# Mutating a nanobody against a BrnT family toxin

The target is a BrnT family toxin from Acetobacteraceae, or possibly one domain of it.

Target sequence: MRCDWDEAKRQSNIEKHGVDFVTAEDFEWDVALVFASRSSSEPRLCAVAPINLRLHVLVFSIETRVVRIISLRKANKREATLYAAQT

Starting nanobody, numbered sequentially along the chain: EVQLVESGGGLVQPGGSLTLSCAASGFTVDNVPMAWYRQAPGKKRELVAGIFDGDITLYMDSVKGRFTISRDNAKNSVYLQMNSLRAEDTAVYYCAANVEGPVAQLYWGQGTLVTVSS

This is the structural model for those sequences.
């Protein structure tokens, strides 16, 4: 799966969450739980899956079979519990 | 030194069962995220099953209902029970662990071969 992103958003994500978008290359899509992120004028998706066996939340859009990364962070406790209930 | 040693692989007929074992040393498996990956010839390594903090488990879709990952803290080991095996399950199976340290990375075993063939 190919990913791209805005470099300014990549830098902001590192400052805000301590996670570099390049780590999304290791995102485990085959076990991901995917849902709609929020109602907005632009559709966004949210996926929960491990990166190196640590659950992460990826916010993205899909453009012409490319994952456009908007944000990436480690999952919190509530999100990990919801993930476990669905898997 | 962290080490992971897989065992239990072998040749099995379709529909058969195998139990893979991963014996850990150099750390305690309790609450450490651990997983089984597999790699078939010419294919990318893929996550098969994982067990995380609080014994939360996950499975890839093609193995759900057939494979079970478990942790035994007393034996410092993780297991993969594989039932209803199919030809497409043929791969080298690797144990992996996320043992916290200065560099976040996975530790890997050397792998155990599972062959599902008539």
């Amino acid at each position: 799966m190919r990913c791209d992103w805005d470099e300014a958003k990549r830098q902001s994500n590192i400052e805000k969450h301590g996670v570099d978008f390049v780590t999304a290359e290791d995102f485990e899509w085959d076990v991901a739980l995917v849902f709609a992120s929020r109602s907005s004028s632009e559709p966004r998706l949210c996926a929960v899956a491990p990166i190196n066996l640590r659950l992460h939340v990826l916010v993205f859009s899909i453009e012409t079979r490319v994952v456009r990364i908007i944000s990436l962070r480690k999952a919190n406790k509530r999100e990990a519990t919801l993930y476990a209930a669905q898997t | 030194e962290v080490q992971l040693v897989e065992s239990g692989g072998g040749l099995v007929q379709p529909g058969g069962s195998l139990t893979l074992s991963c014996a850990a040393s150099g750390f305690t498996v309790d609450n450490v995220p651990m997983a089984w990956y597999r790699q078939a010839p010419g294919k990318k390594r893929e996550l098969v099953a994982g067990i995380f903090d609080g014994d939360i488990t996950l499975y890839m879709d093609s193995v759900k209902g057939r494979f079970t990952i478990s942790r035994d803290n007393a034996k410092n080991s993780v297991y993969l029970q594989m039932n209803s095996l199919r030809a497409e399950d043929t791969a080298v199976y690797y144990c992996a662990a996320n043992v916290e340290g200065p560099v976040a990375q996975l530790y890997w075993g050397q792998g155990t071969l599972v062959t599902v063939s008539s």

All structures and outcomes here are computed rather than measured, with each effect drawn from comparing predicted interfaces.

## Candidate 1

Q: What does L106V do in the nanobody's CDR3 loop?

A: Predicted affinity is lower, so the starting design remains the reference, the design to beat. Leu106 rests against target Asn52 and Leu53. Valine is also hydrophobic but may be too short to reach them, though its pose is too uncertain to tell.

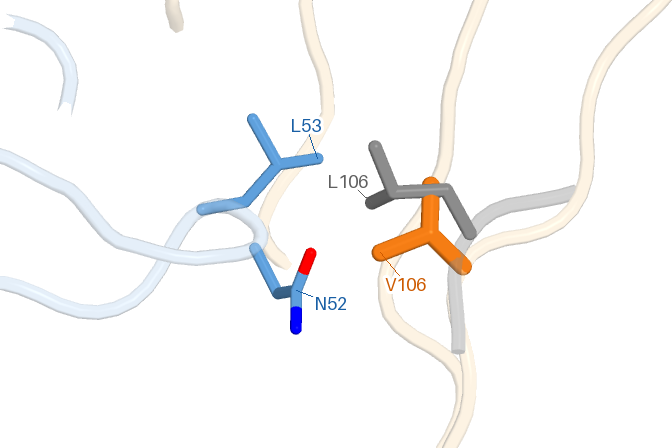
L106V beside target Asn52 and Leu53, with the old side chain gray, the new one orange and target residues blue. Dashes in these pictures mark polar contacts in a single prediction; the text counts only contacts that most of the models share.

## Candidate 2

Q: How does N98V, also in CDR3, fare?

A: It is expected to be a far weaker binder and is dropped. Asn98 hydrogen-bonds to the backbone of target Asn52 and lies against Arg54. The mutant cannot be placed reliably, but valine's side chain cannot form that bond, a plausible cause.

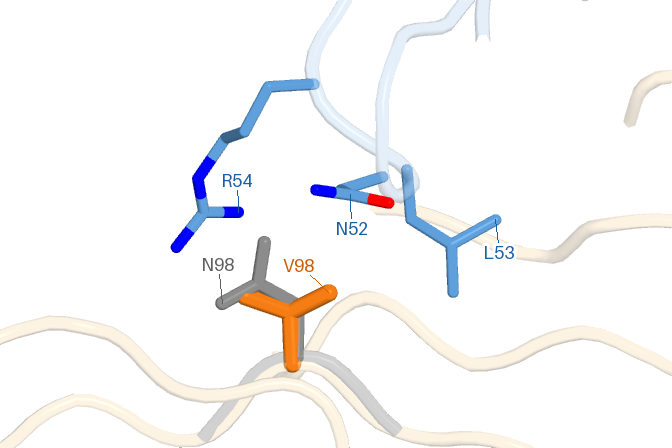
N98V overlaid on the reference pose, with target Asn52, Leu53 and Arg54.

## Candidate 3

Q: What happens with P33S and Y59L together?

A: The pair is predicted to bind much more weakly, and neither is kept. Pro33 in CDR1 contacts target Leu53 and Arg54, while Tyr59 in CDR2 only grazes Val31. Serine may sacrifice proline's nonpolar packing, but this candidate gives no dependable pose and cannot separate the mutations.

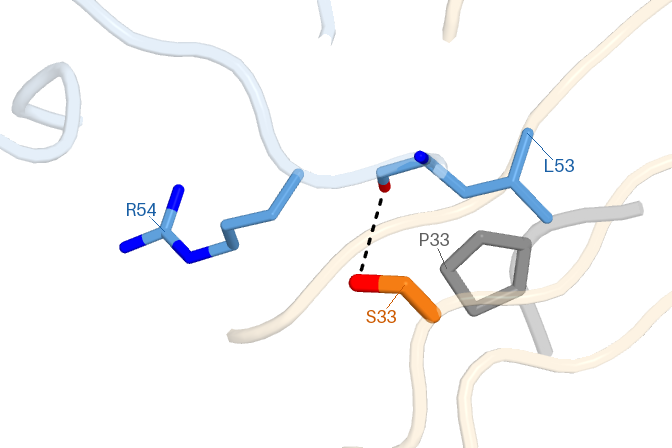
P33S with target Leu53 and Arg54.

## Candidate 4

Q: What about P33E with L106Y?

A: Predicted affinity is far lower, and the reference stands. Binder Pro33 and Leu106 both touch target Leu53. A charge and a bulky ring may fit poorly around that leucine, although the new contacts are unresolved.

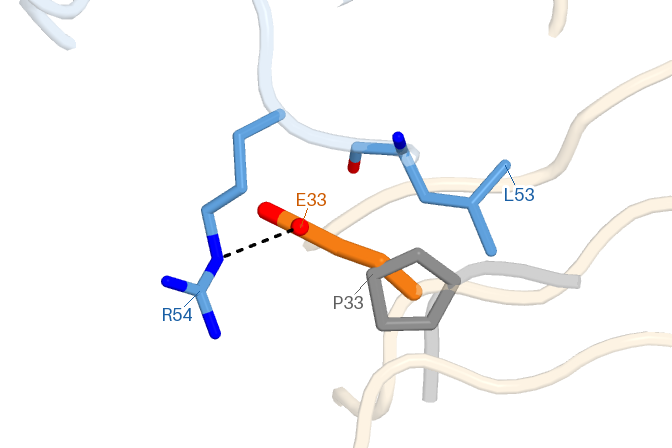
P33E with target Leu53 and Arg54.

## Candidate 5

Q: How do L58Y and N98M affect the design?

A: It is much less likely to bind, by the model, so both are discarded. Leu58 in CDR2 sits against target Val31, Pro50 and Tyr83, and tyrosine adds bulk there. Methionine lacks the amide with which Asn98 can bond to target Asn52. Without a trustworthy pose, either could be responsible.

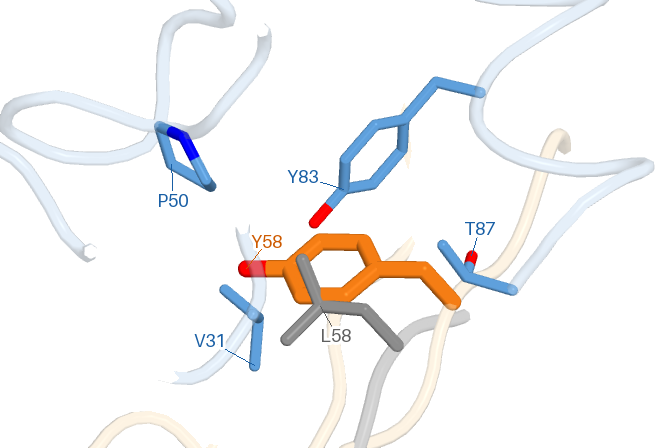
L58Y with target Val31, Pro50, Tyr83 and Thr87.

## Candidate 6

Q: What follows from T57S and N98R?

A: This candidate is predicted to bind more tightly and becomes the reference. Arg98 keeps the hydrogen bond to target Asn52 and the contact with Arg54, and also reaches Leu53. Ser57 gives up threonine's faint touch on target Thr87.

Arginine's long chain and hydrogen-bonding tip plausibly explain the gain, though the mutation is not tested alone. There are apparent costs: its positive charge lies near target Arg54, binder Pro33 loses contact with that residue, and binder Tyr37 loses its hydrogen bond to target Glu28.

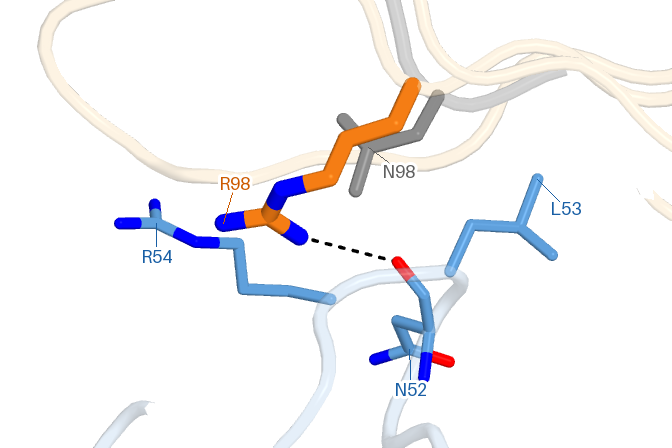
N98R with target Asn52, Leu53 and Arg54.

## Candidate 7

Q: What do A96G and L106F do to CDR3?

A: The design is predicted to bind far worse and is set aside. Ala96 lightly touches target Leu53, which binder Leu106 also contacts. Glycine may loosen the loop and phenylalanine may crowd the site, but no reliable structure confirms either idea.

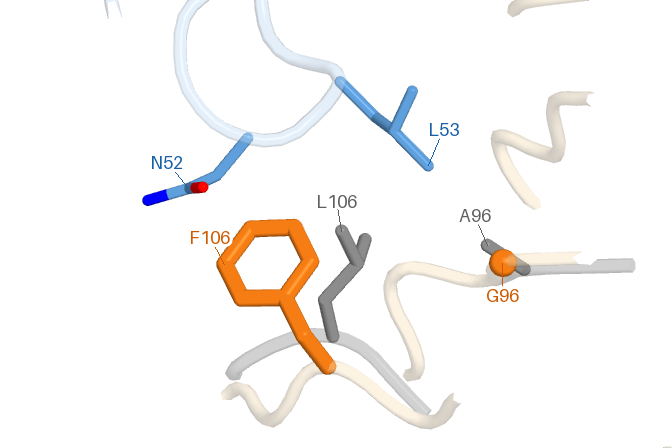
L106F and A96G with target Asn52 and Leu53.

## Candidate 8

Q: How do two lysines, S57K and R98K, compare with the reference?

A: Predicted affinity is lower, so neither stays. Lys98 still meets target Leu53 but loses the Asn52 hydrogen bond and the Arg54 contact. Lys57 brushes target Ala84 and Thr87, and binder Ile56 gains contact with Ala80. Positive charge alone seems not to replace arginine at position 98.

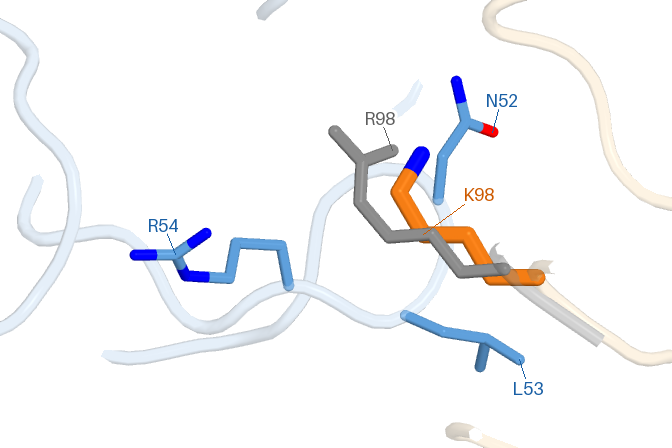
R98K with target Asn52, Leu53 and Arg54.

## Candidate 9

Q: What is the effect of R98D with G101L?

A: The result is expected to be a much weaker binder and is rejected. Aspartate might attract target Arg54, but it lacks arginine's reach and cannot donate the bond to Asn52. Binder Gly101 has no consistent target contact, though leucine could reshape CDR3. The new arrangement is uncertain.

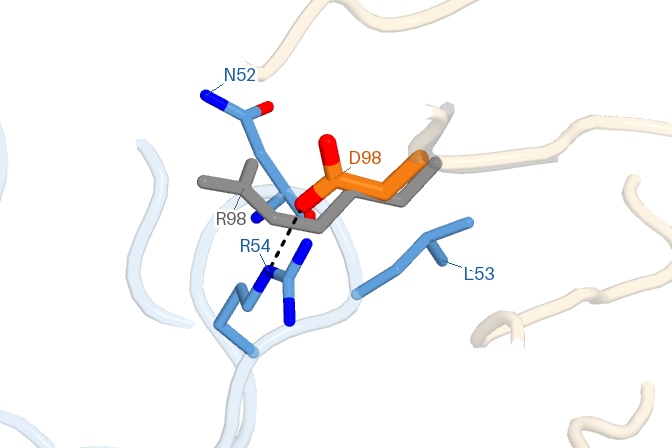
R98D with target Asn52, Leu53 and Arg54.

## Candidate 10

Q: How do D53E and S57R in CDR2 fare?

A: Predicted affinity is higher, and both enter the reference. Binder position 53 makes no lasting target contact before or after, and Arg57 adds only a glancing touch on target Thr87. The contacts do not explain this gain.

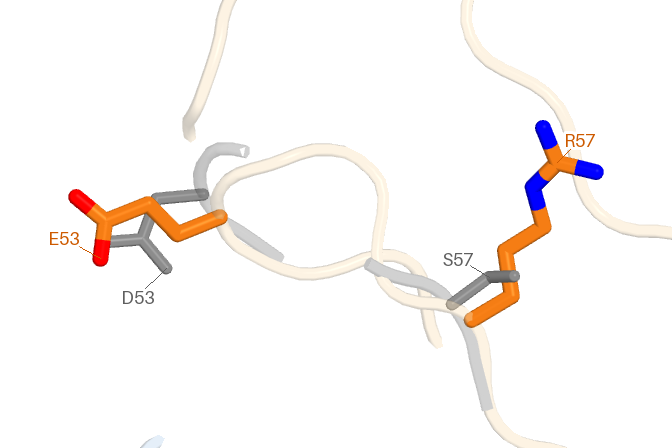
S57R and D53E, with no target residue near enough to draw.

## Candidate 11

Q: What does F52L do in CDR2?

A: It is predicted to bind better and is carried forward. Leu52 covers target Pro50, Leu53 and Leu55, as phenylalanine does, and binder Ile56 now reaches target Tyr83. The smaller hydrophobic side chain may let the loop settle more snugly.

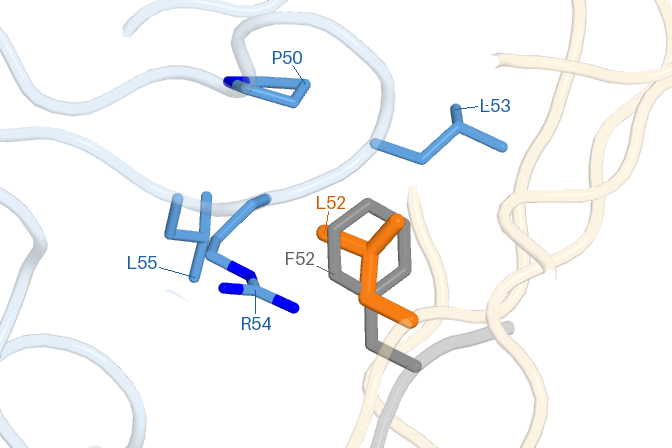
F52L with target Pro50, Leu53, Arg54 and Leu55.

## Candidate 12

Q: What does Y59L do alone?

A: Predicted affinity is about the same, and the reference keeps Tyr59. Either side chain just skims target Val31, although binder Leu58 loses its contact with Tyr83. This points to P33S as the likelier problem in candidate 3, albeit in a different background.

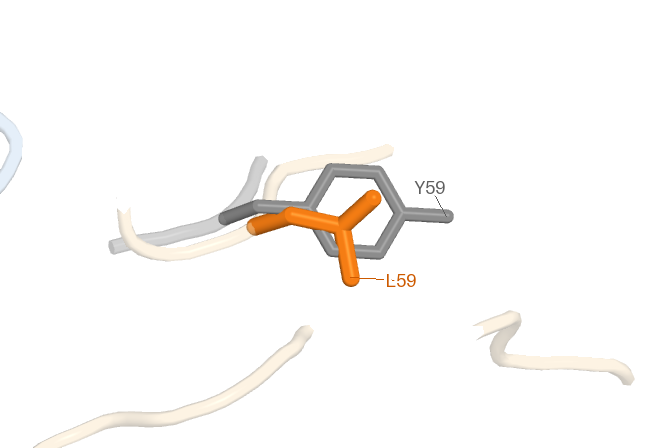
Y59L, with no target residue near enough to draw.

## Candidate 13

Q: What happens with two serines, A35S and R98S?

A: The design is far less likely to bind, by the model, and is dropped. Ala35 in CDR1 and Arg98 both lie against target Leu53. Small polar side chains probably cover it poorly, but no clear pose emerges and neither mutation is isolated.

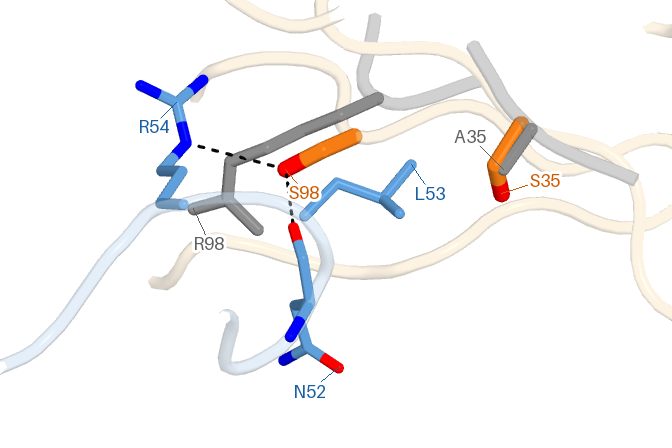
R98S and A35S with target Asn52, Leu53 and Arg54.

## Candidate 14

Q: And two alanines, I56A and L106A?

A: The pair is predicted to bind much more weakly and is not kept. Ile56 spans Ala80, Tyr83 and Ala84 on a target helix, whereas Ala56 reaches only Ala84. Ala106 loses steady contact with target Asn52 and Leu53. Lost hydrophobic packing at either or both sites is the likely cause.

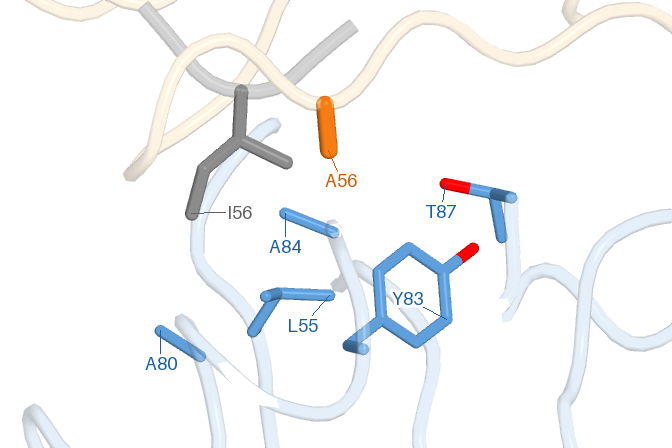
I56A with target Leu55, Ala80, Tyr83, Ala84 and Thr87.

## Candidate 15

Q: How does L52M combine with L58Y?

A: The combination is predicted to bind worse, leaving the reference unchanged. Met52 keeps target Leu55 but trades Pro50 and Leu53 for Tyr83. Tyr58 loses target Val31, and binder Ile56 loses Tyr83. The leucines appear to match this surface better.

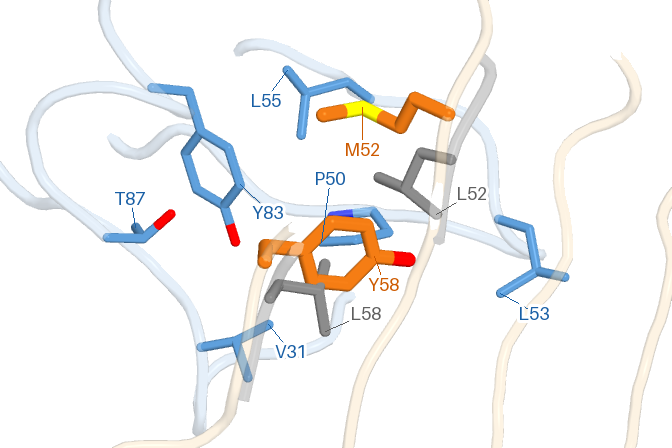
L58Y and L52M with target Val31, Pro50, Leu53, Leu55, Tyr83 and Thr87.

## Candidate 16

Q: What comes of A35F?

A: Predicted affinity is far lower, so Ala35 stays. Its methyl group already meets target Leu53, probably leaving no room for a ring. The mutant has no convincing pose to check this against.

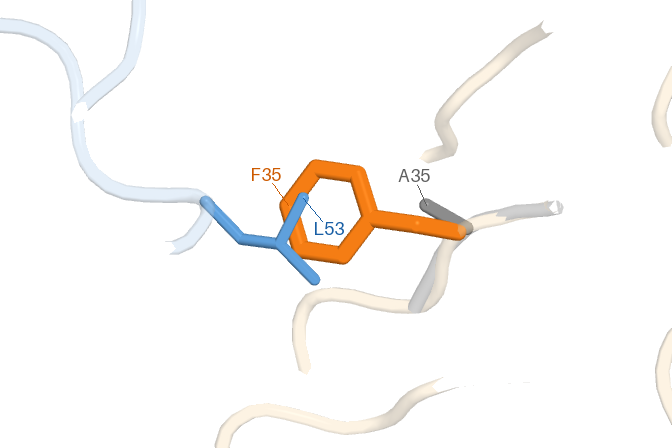
A35F overlaid on the reference pose, with target Leu53.

## Candidate 17

Q: What does L58Y do alone?

A: It is expected to be a weaker binder, and Leu58 is retained. Tyr58 touches the same target Val31, Pro50 and Tyr83, and binder Leu47 even gains contact with Val31. The contacts do not account for the loss, though the larger, more polar ring may fit less well.

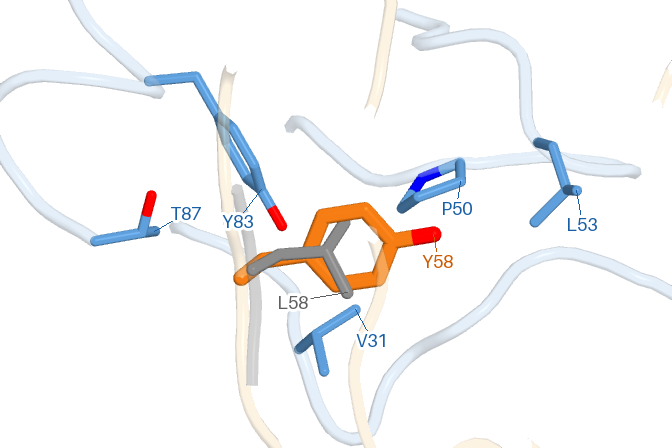
L58Y with target Val31, Pro50, Leu53, Tyr83 and Thr87.

## The final design

The best design is candidate 11, carrying F52L, D53E, T57R (by way of serine) and N98R. It is predicted to bind far better than the start, with moderate confidence in its modelled interface.

Final sequence: EVQLVESGGGLVQPGGSLTLSCAASGFTVDNVPMAWYRQAPGKKRELVAGILEGDIRLYMDSVKGRFTISRDNAKNSVYLQMNSLRAEDTAVYYCAARVEGPVAQLYWGQGTLVTVSS

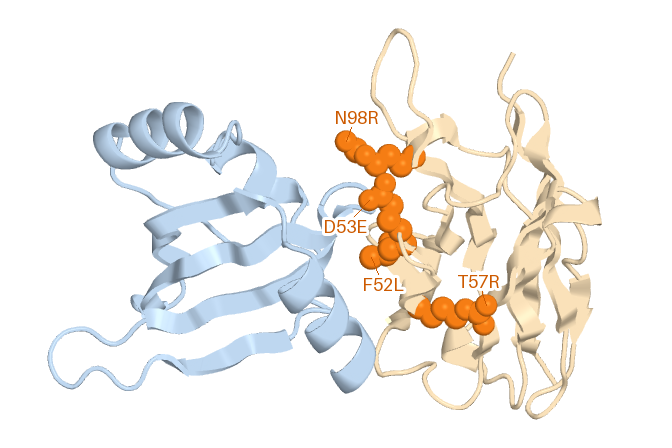
The final complex, with the target pale blue, the binder pale orange and side chains that differ from the start as orange spheres.

## What this target wants

The predictions favor close packing around target Leu53, supplied by binder Pro33, Ala35, Tyr37, Leu52, Arg98 and Leu106. Position 35 appears to need a small side chain, while 52 and 106 do best with leucine. At 98, the favored designs carry arginine, which combines packing with a hydrogen bond to the backbone of target Asn52.

Nearby, the predictions favor branched hydrophobic residues: Ile56 against the target helix at Ala80, Tyr83 and Ala84, and Leu58 against target Val31, Pro50 and Tyr83. Framework Leu47 rests on target Glu28. Binder Glu53 and Arg57 are favored as a pair, for unclear reasons.

The predictions argue against phenylalanine at 35, tyrosine at 58 and valine at 98 or 106. With less certainty, because these mutations come in pairs, they also disfavor polar residues at 33, alanine at 56, alanine or aromatic rings at 106, and methionine, lysine, aspartate or serine at 98.